# Shaping a minibinder for a methionine sulfoxide reductase

The surface this binder covers is built mostly from loops and strands, with exposed aromatic rings lying among charged side chains and accessible backbone. It belongs to peptide-methionine (R)-S-oxide reductase from Trichophyton. The 67-residue minibinder meets it with its second and third helices.

Target sequence: MANYPEKRTDAEWRAVLSPEQFRILRQKGTERAFTGEYDKHMPESGVYQCAGCSAPLYKASHKFKSGCGWPAYFDCIPGAVKRLEDRSFGISRTEIVCSNCGGHLGHVFKGEGYGTPTDERHCVNSISLKFNEDEGAAKTSKENIQVKNPSCSHVIS

Starting binder: GPIPSESKEERELRIAIKMMRELRKLKKKHNLTNEQAYQVLLKLAKKYGVKFDDMVEALFQLFIQFQ

Predicted complex (target, then binder):
Amino acid sequence: MANYPEKRTDAEWRAVLSPEQFRILRQKGTERAFTGEYDKHMPESGVYQCAGCSAPLYKASHKFKSGCGWPAYFDCIPGAVKRLEDRSFGISRTEIVCSNCGGHLGHVFKGEGYGTPTDERHCVNSISLKFNEDEGAAKTSKENIQVKNPSCSHVIS
Amino acid sequence: GPIPSESKEERELRIAIKMMRELRKLKKKHNLTNEQAYQVLLKLAKKYGVKFDDMVEALFQLFIQFQ
Repeated sequence: MANYPEKRTDAEWRAVLSPEQFRILRQKGTERAFTGEYDKHMPESGVYQCAGCSAPLYKASHKFKSGCGWPAYFDCIPGAVKRLEDRSFGISRTEIVCSNCGGHLGHVFKGEGYGTPTDERHCVNSISLKFNEDEGAAKTSKENIQVKNPSCSHVIS
Repeated sequence: GPIPSESKEERELRIAIKMMRELRKLKKKHNLTNEQAYQVLLKLAKKYGVKFDDMVEALFQLFIQFQ
């Protein structure tokens, strides 16, 4: 299975996540449509971080109005999101997860014609996210590694 | 109804297809917003005994993608 830089046991995650955050981030649940804190949230600036590990995921400028009932983003911060195949319910969908901790974010869809730069829609659970008004939050804190990876690949160690 | 050889999975798929067709018809007929359509989907799920957890949300994602 994929190794994530942020590793915690389920017990450790349960100690810091609400029950609903755990259900969605760790157990791949989906919040009910039109109920999420960030569904209609359209800030001029800021960063959406992973609610579990605080890794930056989306800038405010990536968000668009889709009317789908969940926060929608046409792009992500480079390297922030990993894609996995999802065949649940007999449907083929592409799951998206936080690259840092593996937390479930939602799904990505293509070719819907919203007129955005990428022709993609990251359909993301609000409960998976934490909004930070400081655009400096888009930069990752560094302990041992100075070089940012401008692509989707991770820098190990 | 009376489809004795139908598996549970086949029944669920048949019900899902019926629900999605009815939802699409009602959305068009009444010019519903997506949020209004979602409320109709919840009522249909209750009518057909479909759980309100992740399956209903997956069906709505599918409805939005293909409308």

All structures and binding effects described here are computational estimates that only experiments could confirm. Each step makes one or two swaps in the incumbent, the best design so far.

## Step 1: E35Q/Q61R

Binder Glu35, in helix 2, rests on target Phe34 and forms a salt bridge with Lys40. Binder Gln61, in helix 3, lies against target Trp70 and Phe109 and hydrogen-bonds to Arg93. What happens when the first loses its charge and the second becomes positive?

Result: The variant is expected to be a much weaker binder. Both positions keep their aromatic neighbours and Arg61 reaches target Cys123, but the salt bridge and hydrogen bond disappear. Repulsion from target Arg93 is plausible, though either swap could be responsible.

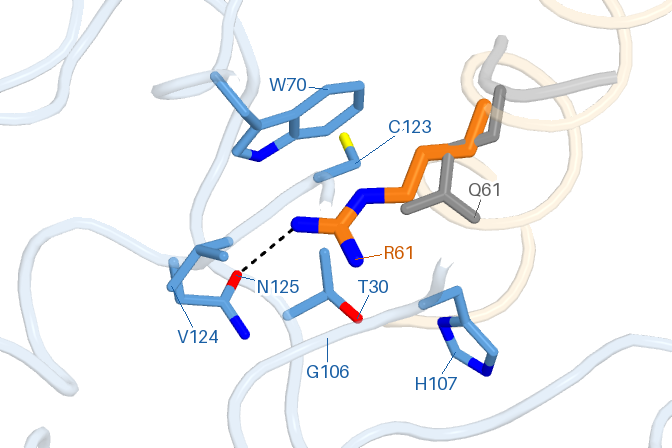
Q61R, with the old side chain in gray, the new one in orange, and target residues including Trp70, His107 and Cys123 in blue. Throughout, dashed lines are the polar contacts of just the one model drawn; some don't hold up in repeat predictions, and the text doesn't count them.

## Step 2: Y38A

Binder Tyr38, in helix 2, covers target Ala33 and Phe34. Can alanine's methyl group do the same job?

Result: A weaker binder is expected. Ala38 still touches target Phe34 but no longer Ala33. Binder Leu42 gains contact with target Arg32, apparently too little to replace the surface the ring covered.

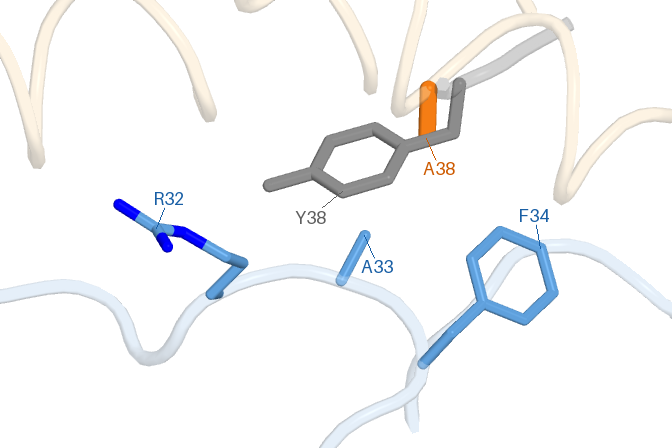
Y38A beside target Arg32, Ala33 and Phe34.

## Step 3: Y38F

What if binder Tyr38 keeps the ring that lies over target Ala33 and Phe34 and gives up only its hydroxyl?

Result: This too is expected to be a weaker binder. Phe38 retains those contacts and adds target Arg32, but binder Glu57 loses its hydrogen bond to the backbone of target Ala33. The hydroxyl may help organize the polar groups nearby.

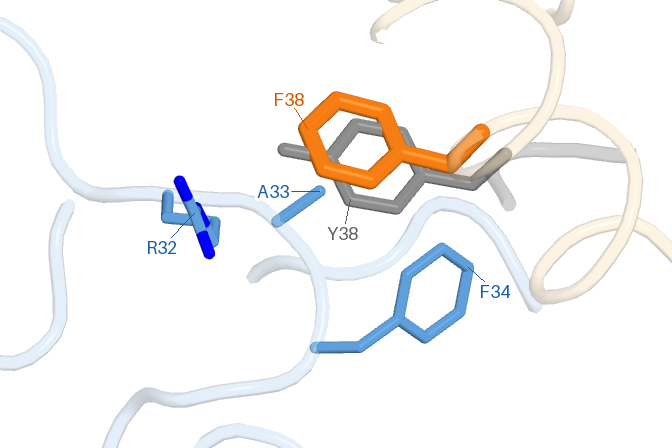
Y38F with target Arg32, Ala33 and Phe34.

## Step 4: N34F/E35V

In helix 2, binder Asn34 hydrogen-bonds to the backbone of target Gly67, while binder Glu35 meets target Phe34 and Lys40. How does a hydrophobic pair fare in their place?

Result: The expectation is a much weaker binder. The variant cannot be placed reliably on the target, so its contacts are unknown. Neither new side chain can make the old polar interactions, which may explain the loss.

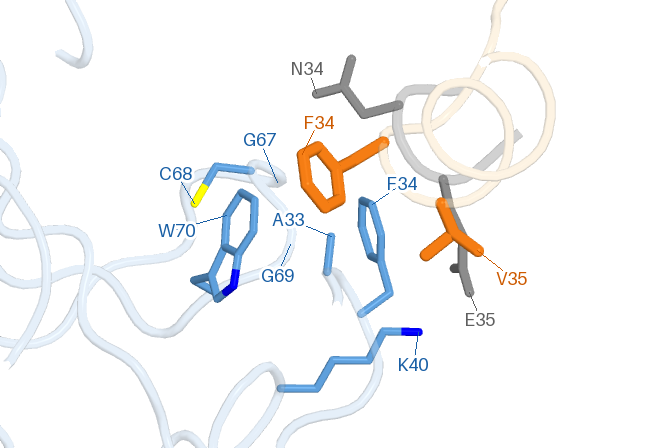
N34F/E35V laid onto the earlier design's pose, near target Phe34, Lys40 and Gly67.

## Step 5: F52N

Binder Phe52 sits in the loop before helix 3 and has no consistent contact with the target. What does a smaller, polar asparagine do here?

Result: The variant is expected to be a stronger binder and becomes the incumbent, so F52N is carried forward. Asn52 settles against target Phe89. That contact may help, or asparagine may simply suit the loop better, since it readily adopts turn conformations.

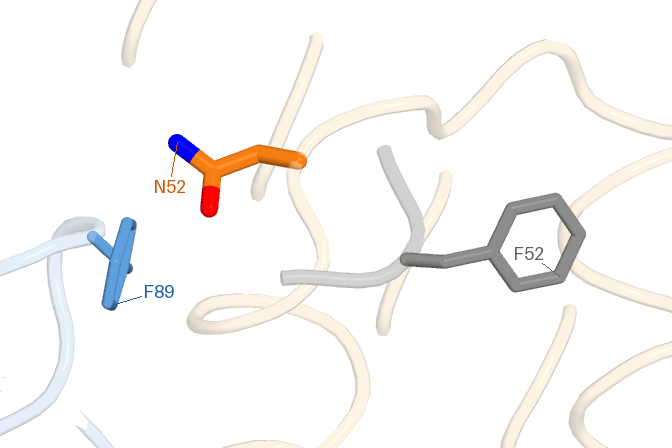
F52N near target Phe89, with the old binder laid onto the new pose.

## Step 6: E9T/N34L

Binder Glu9, in helix 1, has no regular partner on the target, whereas binder Asn34 bonds to the backbone of target Gly67. What follows from threonine and leucine at these positions?

Result: Binding is expected to be about as strong, and the incumbent stays. Thr9 grazes target Gly90, Leu34 leans on target Cys68, and binder Gln65 loses a contact with target Glu112. Leucine's packing may offset the missing hydrogen bond.

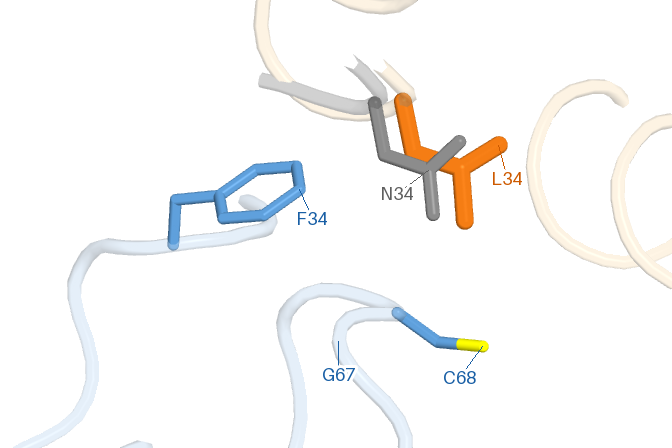
N34L beside target Phe34, Gly67 and Cys68.

## Step 7: A58E

Binder Ala58, in helix 3, touches target Phe89. How does a longer, negatively charged side chain compare?

Result: No real change in binding is expected, and alanine stays. Glu58 hydrogen-bonds to target Ser88 and forms a salt bridge with Arg93. Target Phe89 exchanges binder Asn52 and Asp54 for Ala16, Leu59 and Leu62, while binder Gln61 leaves target Phe109. The gains and losses seem to cancel.

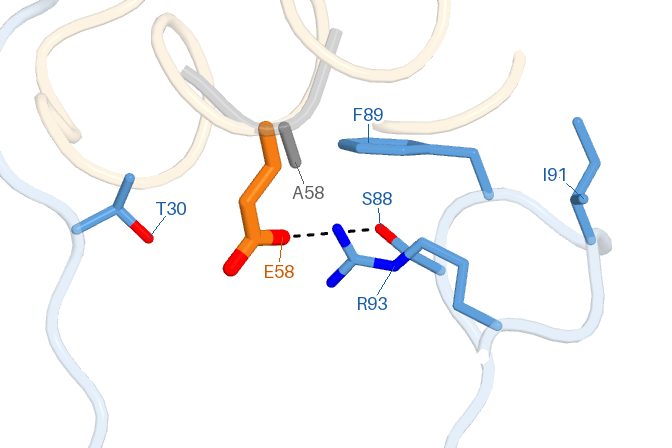
A58E among target Ser88, Phe89, Ile91 and Arg93.

## Step 8: E57F

Binder Glu57, in helix 3, nestles among target Thr30, Arg32 and Trp70 and hydrogen-bonds to the backbone of Ala33. Does an aromatic ring suit this spot?

Result: The swap is expected to give a much weaker binder. Phe57 keeps target Thr30 and Trp70 but leaves Arg32 and Ala33 for His107, Phe109 and Cys123. Binder Asp54 loses its links to target Arg23 and the Thr30 backbone, pairing instead with target Arg93 near the like-charged Asp86. The ring probably displaces polar interactions worth more than its added packing.

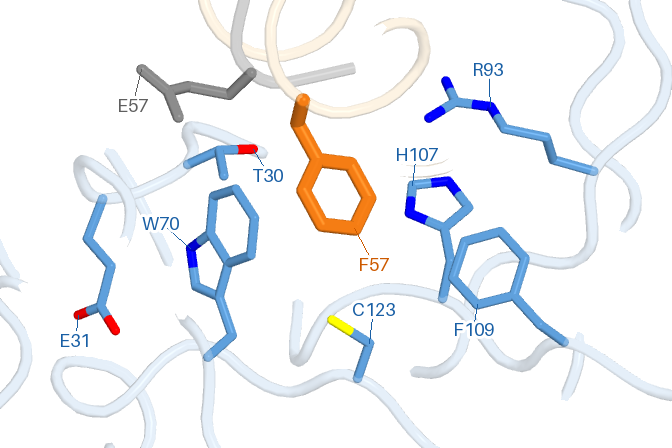
E57F with target Thr30, Trp70, His107, Phe109 and Cys123.

## Step 9: E35V/N52G

In the incumbent, binder Glu35 rests on target Phe34, and binder Asn52 on target Phe89. What comes of valine at the first position and glycine at the second?

Result: This pair is expected to make a weaker binder. Val35 still meets target Phe34, while Gly52 has no lasting contact. Valine's poor fit to helices and glycine's flexibility are both plausible causes.

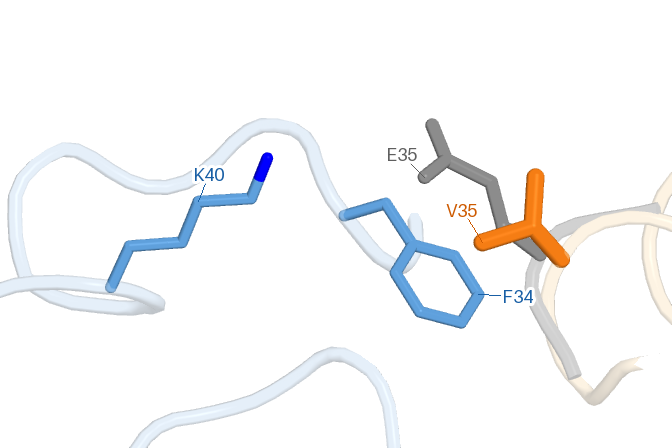
E35V beside target Phe34 and Lys40.

## Step 10: Y38W/Q61Y

Binder Tyr38 covers target Ala33 and Phe34, and binder Gln61 bonds to target Arg93 while touching Trp70 and Phe109. What if each becomes a larger, aromatic residue?

Result: A much weaker binder is expected. Trp38 keeps the same partners, whereas Tyr61 adds target Cys123 and loses the bond to Arg93. That points toward position 61, although the paired swaps cannot settle it.

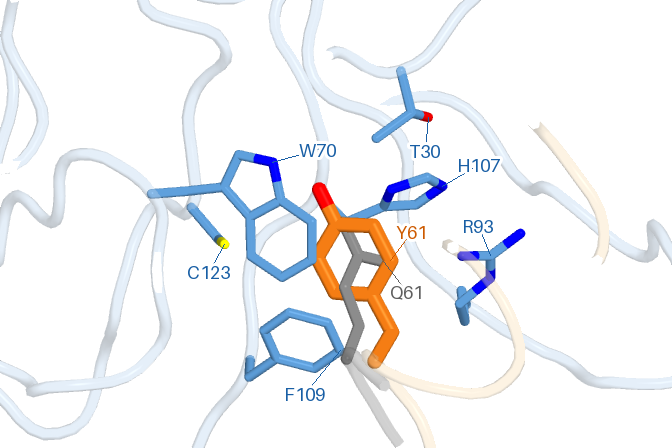
Q61Y among target Trp70, Arg93, Phe109 and Cys123.

## Step 11: E57Q/Q65H

Binder Glu57 contacts target Thr30, Arg32, Trp70 and the Ala33 backbone. Near the end of helix 3, binder Gln65 touches target Phe109 and Glu112. How do a neutral amide at 57 and a histidine at 65 compare?

Result: Together they are expected to make a stronger binder, and both join F52N in the new incumbent. Gln57 preserves the old contacts, and His65 adds a hydrogen bond to target Glu112. Binder Asp53 now forms a salt bridge with target Arg32, and binder Leu62 meets target Arg93. Removing the charge at 57 may free that Arg32 for its new partner, but neither swap can be credited alone.

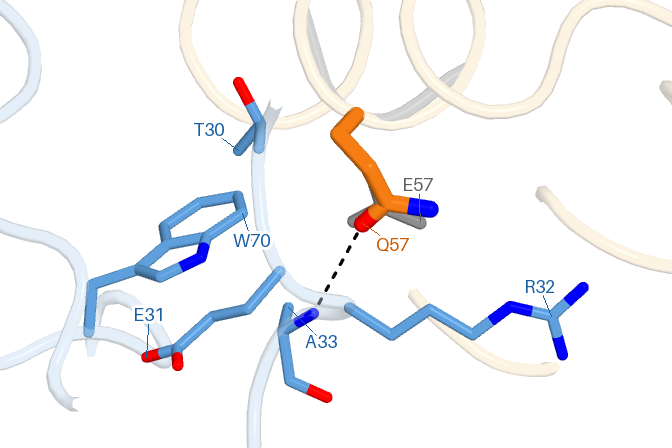
E57Q with target Thr30, Arg32, Ala33 and Trp70.

## Step 12: Q61F

Binder Gln61 now hydrogen-bonds to target Arg93 and His107, alongside the rings of Trp70 and Phe109. What does phenylalanine make of these mixed surroundings?

Result: The variant is expected to be a much weaker binder. Phe61 keeps the aromatic contacts and reaches target Cys123, but the hydrogen bonds vanish and binder Asp54 leaves target Gly29. This lone swap suggests that the site needs a polar group of modest size, consistent with the arginine and tyrosine variants.

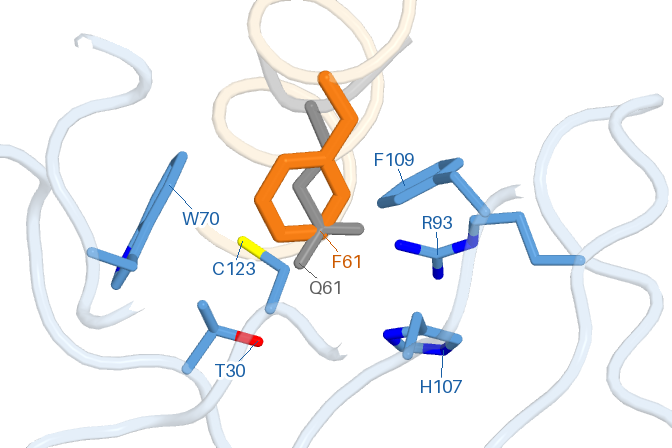
Q61F among target Trp70, Arg93, His107 and Phe109.

## Step 13: M55F

Binder Met55, early in helix 3, lies against target Phe89. Does it matter if a rigid ring replaces this flexible chain?

Result: Expected binding is about the same, so methionine remains. Phe55 touches the same target ring, while binder Asn52 loses contact with it. One hydrophobic partner appears to stand in for another.

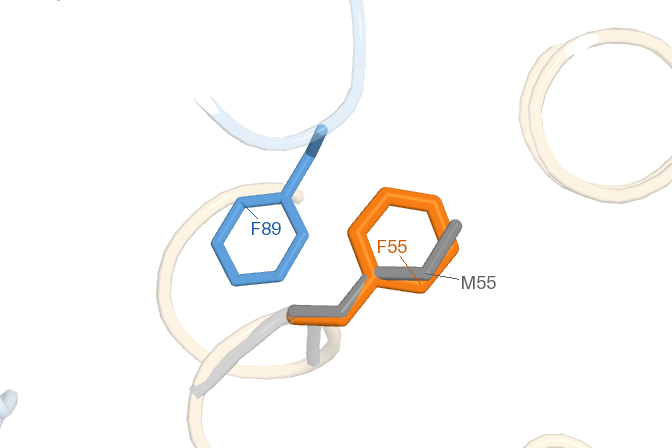
M55F next to target Phe89.

## Step 14: I64F

Binder Ile64, late in helix 3, touches target Cys68. What is the effect of phenylalanine's longer reach?

Result: The variant is expected to be a comparable binder, and isoleucine is retained. Phe64 spreads over target Gly67, Cys68, Tyr114 and Arg121. The contacts do not explain why this wider footprint brings no gain.

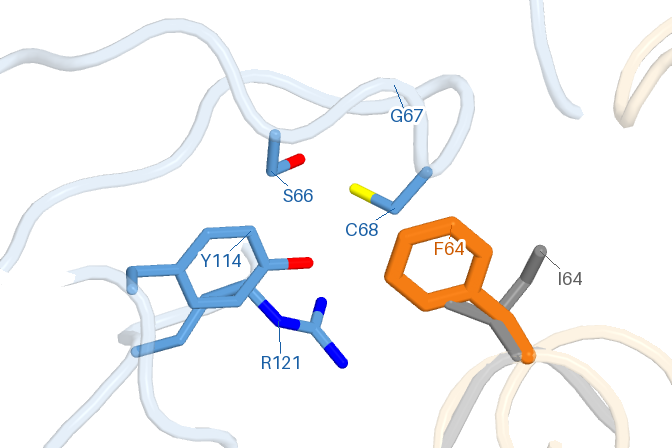
I64F with target Gly67, Cys68, Tyr114 and Arg121.

## Step 15: M55L

How does a branched leucine compare with binder Met55 as a partner for target Phe89?

Result: Neither a stronger nor a weaker binder is expected, and the incumbent stands. Leu55 keeps the contact, while binder Asn52 again loses its own. Hydrophobic character seems to be enough at 55, whichever of these shapes supplies it.

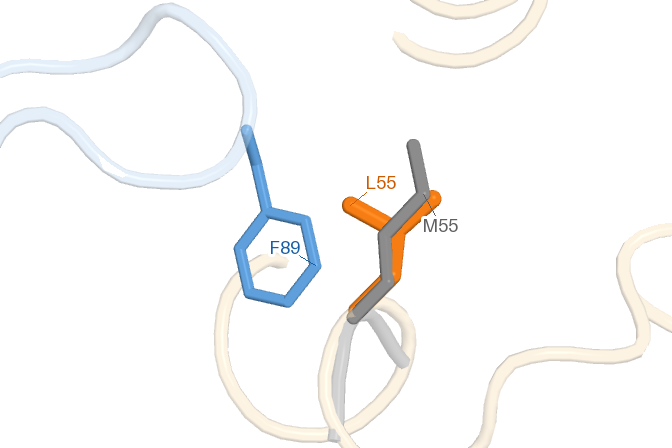
M55L next to target Phe89.

## Step 16: H65Y

Binder His65 sits against target Phe109 and Glu112, hydrogen-bonding to the latter. What changes with the larger ring of tyrosine?

Result: Binding of similar strength is expected, and histidine stays. Tyr65 keeps both neighbours but bonds to the backbone of target Lys110 instead, and binder Asn52 slips off target Phe89. The new hydrogen bond probably makes up for the old.

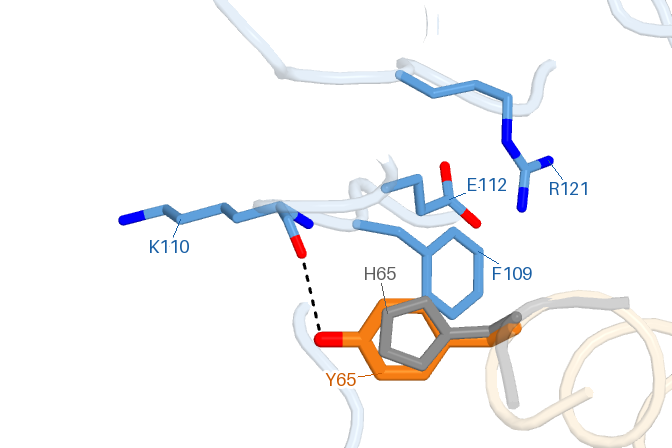
H65Y beside target Phe109, Lys110 and Glu112.

## Step 17: E35N/H65W

Binder Glu35 touches target Phe34, and binder His65 engages target Phe109 and Glu112. What if the first shortens to asparagine while the second grows to tryptophan?

Result: The variant is expected to bind about as strongly, and neither swap is kept. Asn35 still reaches target Phe34. Trp65 behaves like tyrosine, keeping the packing and bonding to the backbone of target Lys110, which suggests room for various rings that donate a hydrogen bond.

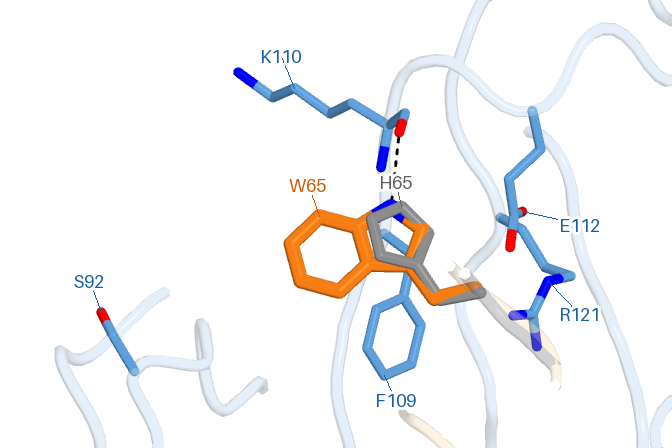
H65W beside target Phe109, Lys110 and Glu112.

## Step 18: Q57D/Q61E

Binder Gln57 bonds to the backbone of target Ala33 beside Arg32, and binder Gln61 to target Arg93 and His107. How do acidic side chains fare next to these arginines?

Result: The expectation is a weaker binder. Asp57 forms a salt bridge with target Arg32 but loses the backbone bond. Glu61 forms one with target Arg93 and still bonds to His107. The charge pairs may not repay the lost bond and the cost of stripping water from the acids.

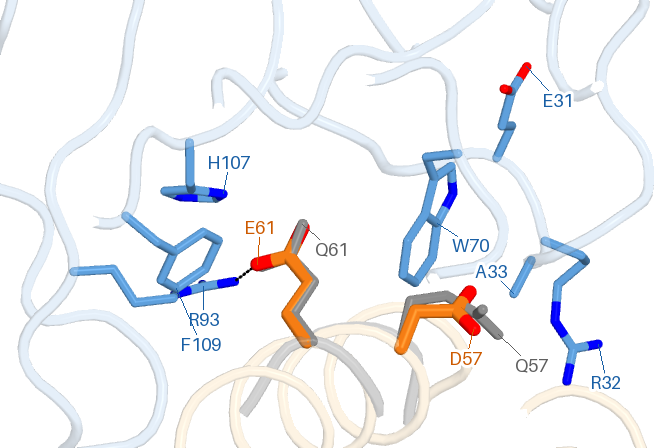
Q57D/Q61E among target Arg32, Ala33, Trp70, Arg93 and His107.

## Step 19: Q57D

Binder Gln57 lies among target Thr30, Arg32 and Trp70 and reaches the Ala33 backbone. What does aspartate do here when position 61 is left alone?

Result: This is also expected to be a weaker binder. Asp57 keeps target Thr30 and Trp70 but loses Arg32 and the Ala33 bond, probably because it is too short. This swap could therefore account for the previous step's loss, leaving the effect of Glu61 uncertain.

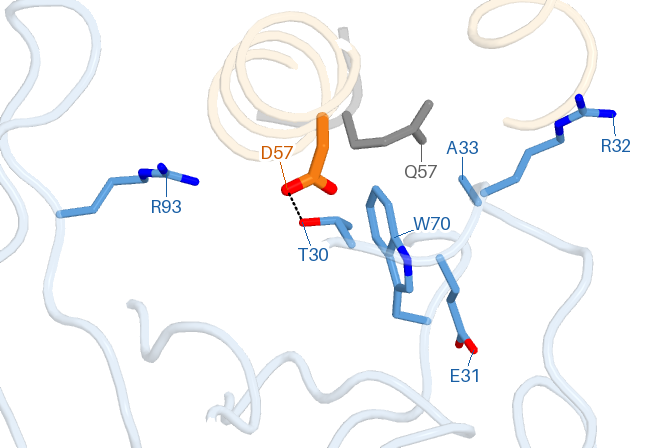
Q57D with target Thr30, Arg32, Ala33 and Trp70.

## The final design

The best design overall is the incumbent from step 11, carrying F52N/E57Q/Q65H. It is expected to be a much stronger binder than the start, and its interface is predicted with confidence.

Final binder: GPIPSESKEERELRIAIKMMRELRKLKKKHNLTNEQAYQVLLKLAKKYGVKNDDMVQALFQLFIHFQ

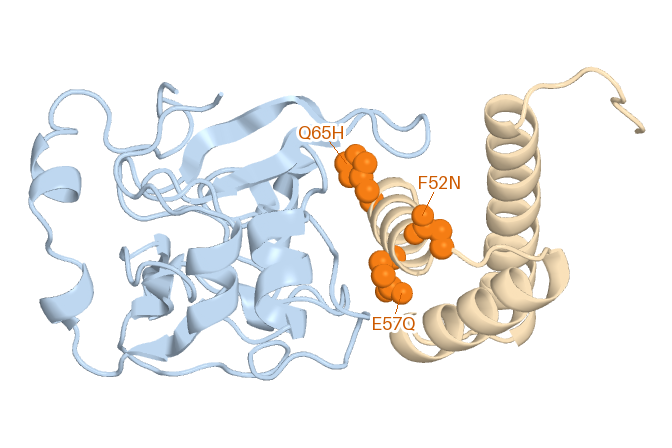
The whole final complex, with the target in pale blue, the binder in pale orange, and the side chains changed by F52N/E57Q/Q65H as orange spheres.

## What this target wants from a binder

The predictions favor a helix 3 that combines packing with well-placed hydrogen bonds, above all at binder positions 57 and 61. Glutamine suits both: at 57 it reaches the backbone of target Ala33, and at 61 it engages target Arg93 and His107. Despite the nearby target rings, phenylalanine is strongly disfavored at either position. Aspartate at 57 is also best avoided, and arginine and tyrosine at 61 are suspect, though tried only alongside other swaps.

Around this centre, the predictions favor tyrosine at binder position 38, over target Ala33 and Phe34, and asparagine rather than phenylalanine in the loop at 52. In the final model, binder Asp53 and Asp54 pair with target Arg32 and Arg23, and binder Phe60 covers target Ala33, Phe34 and Trp70, though these binder positions were never varied.

Other binder positions appear more forgiving. Position 65 accepts histidine, tyrosine or tryptophan, 55 and 64 accept the hydrophobic alternatives tried, and 58 tolerates glutamate. Polar residues remain the safer choice at 34 and 35: leucine at 34 is tolerated, but both variants containing Val35 are predicted to bind more weakly. Across this surface, the predictions favor preserving the central hydrogen bonds over adding bulk or salt bridges at their expense.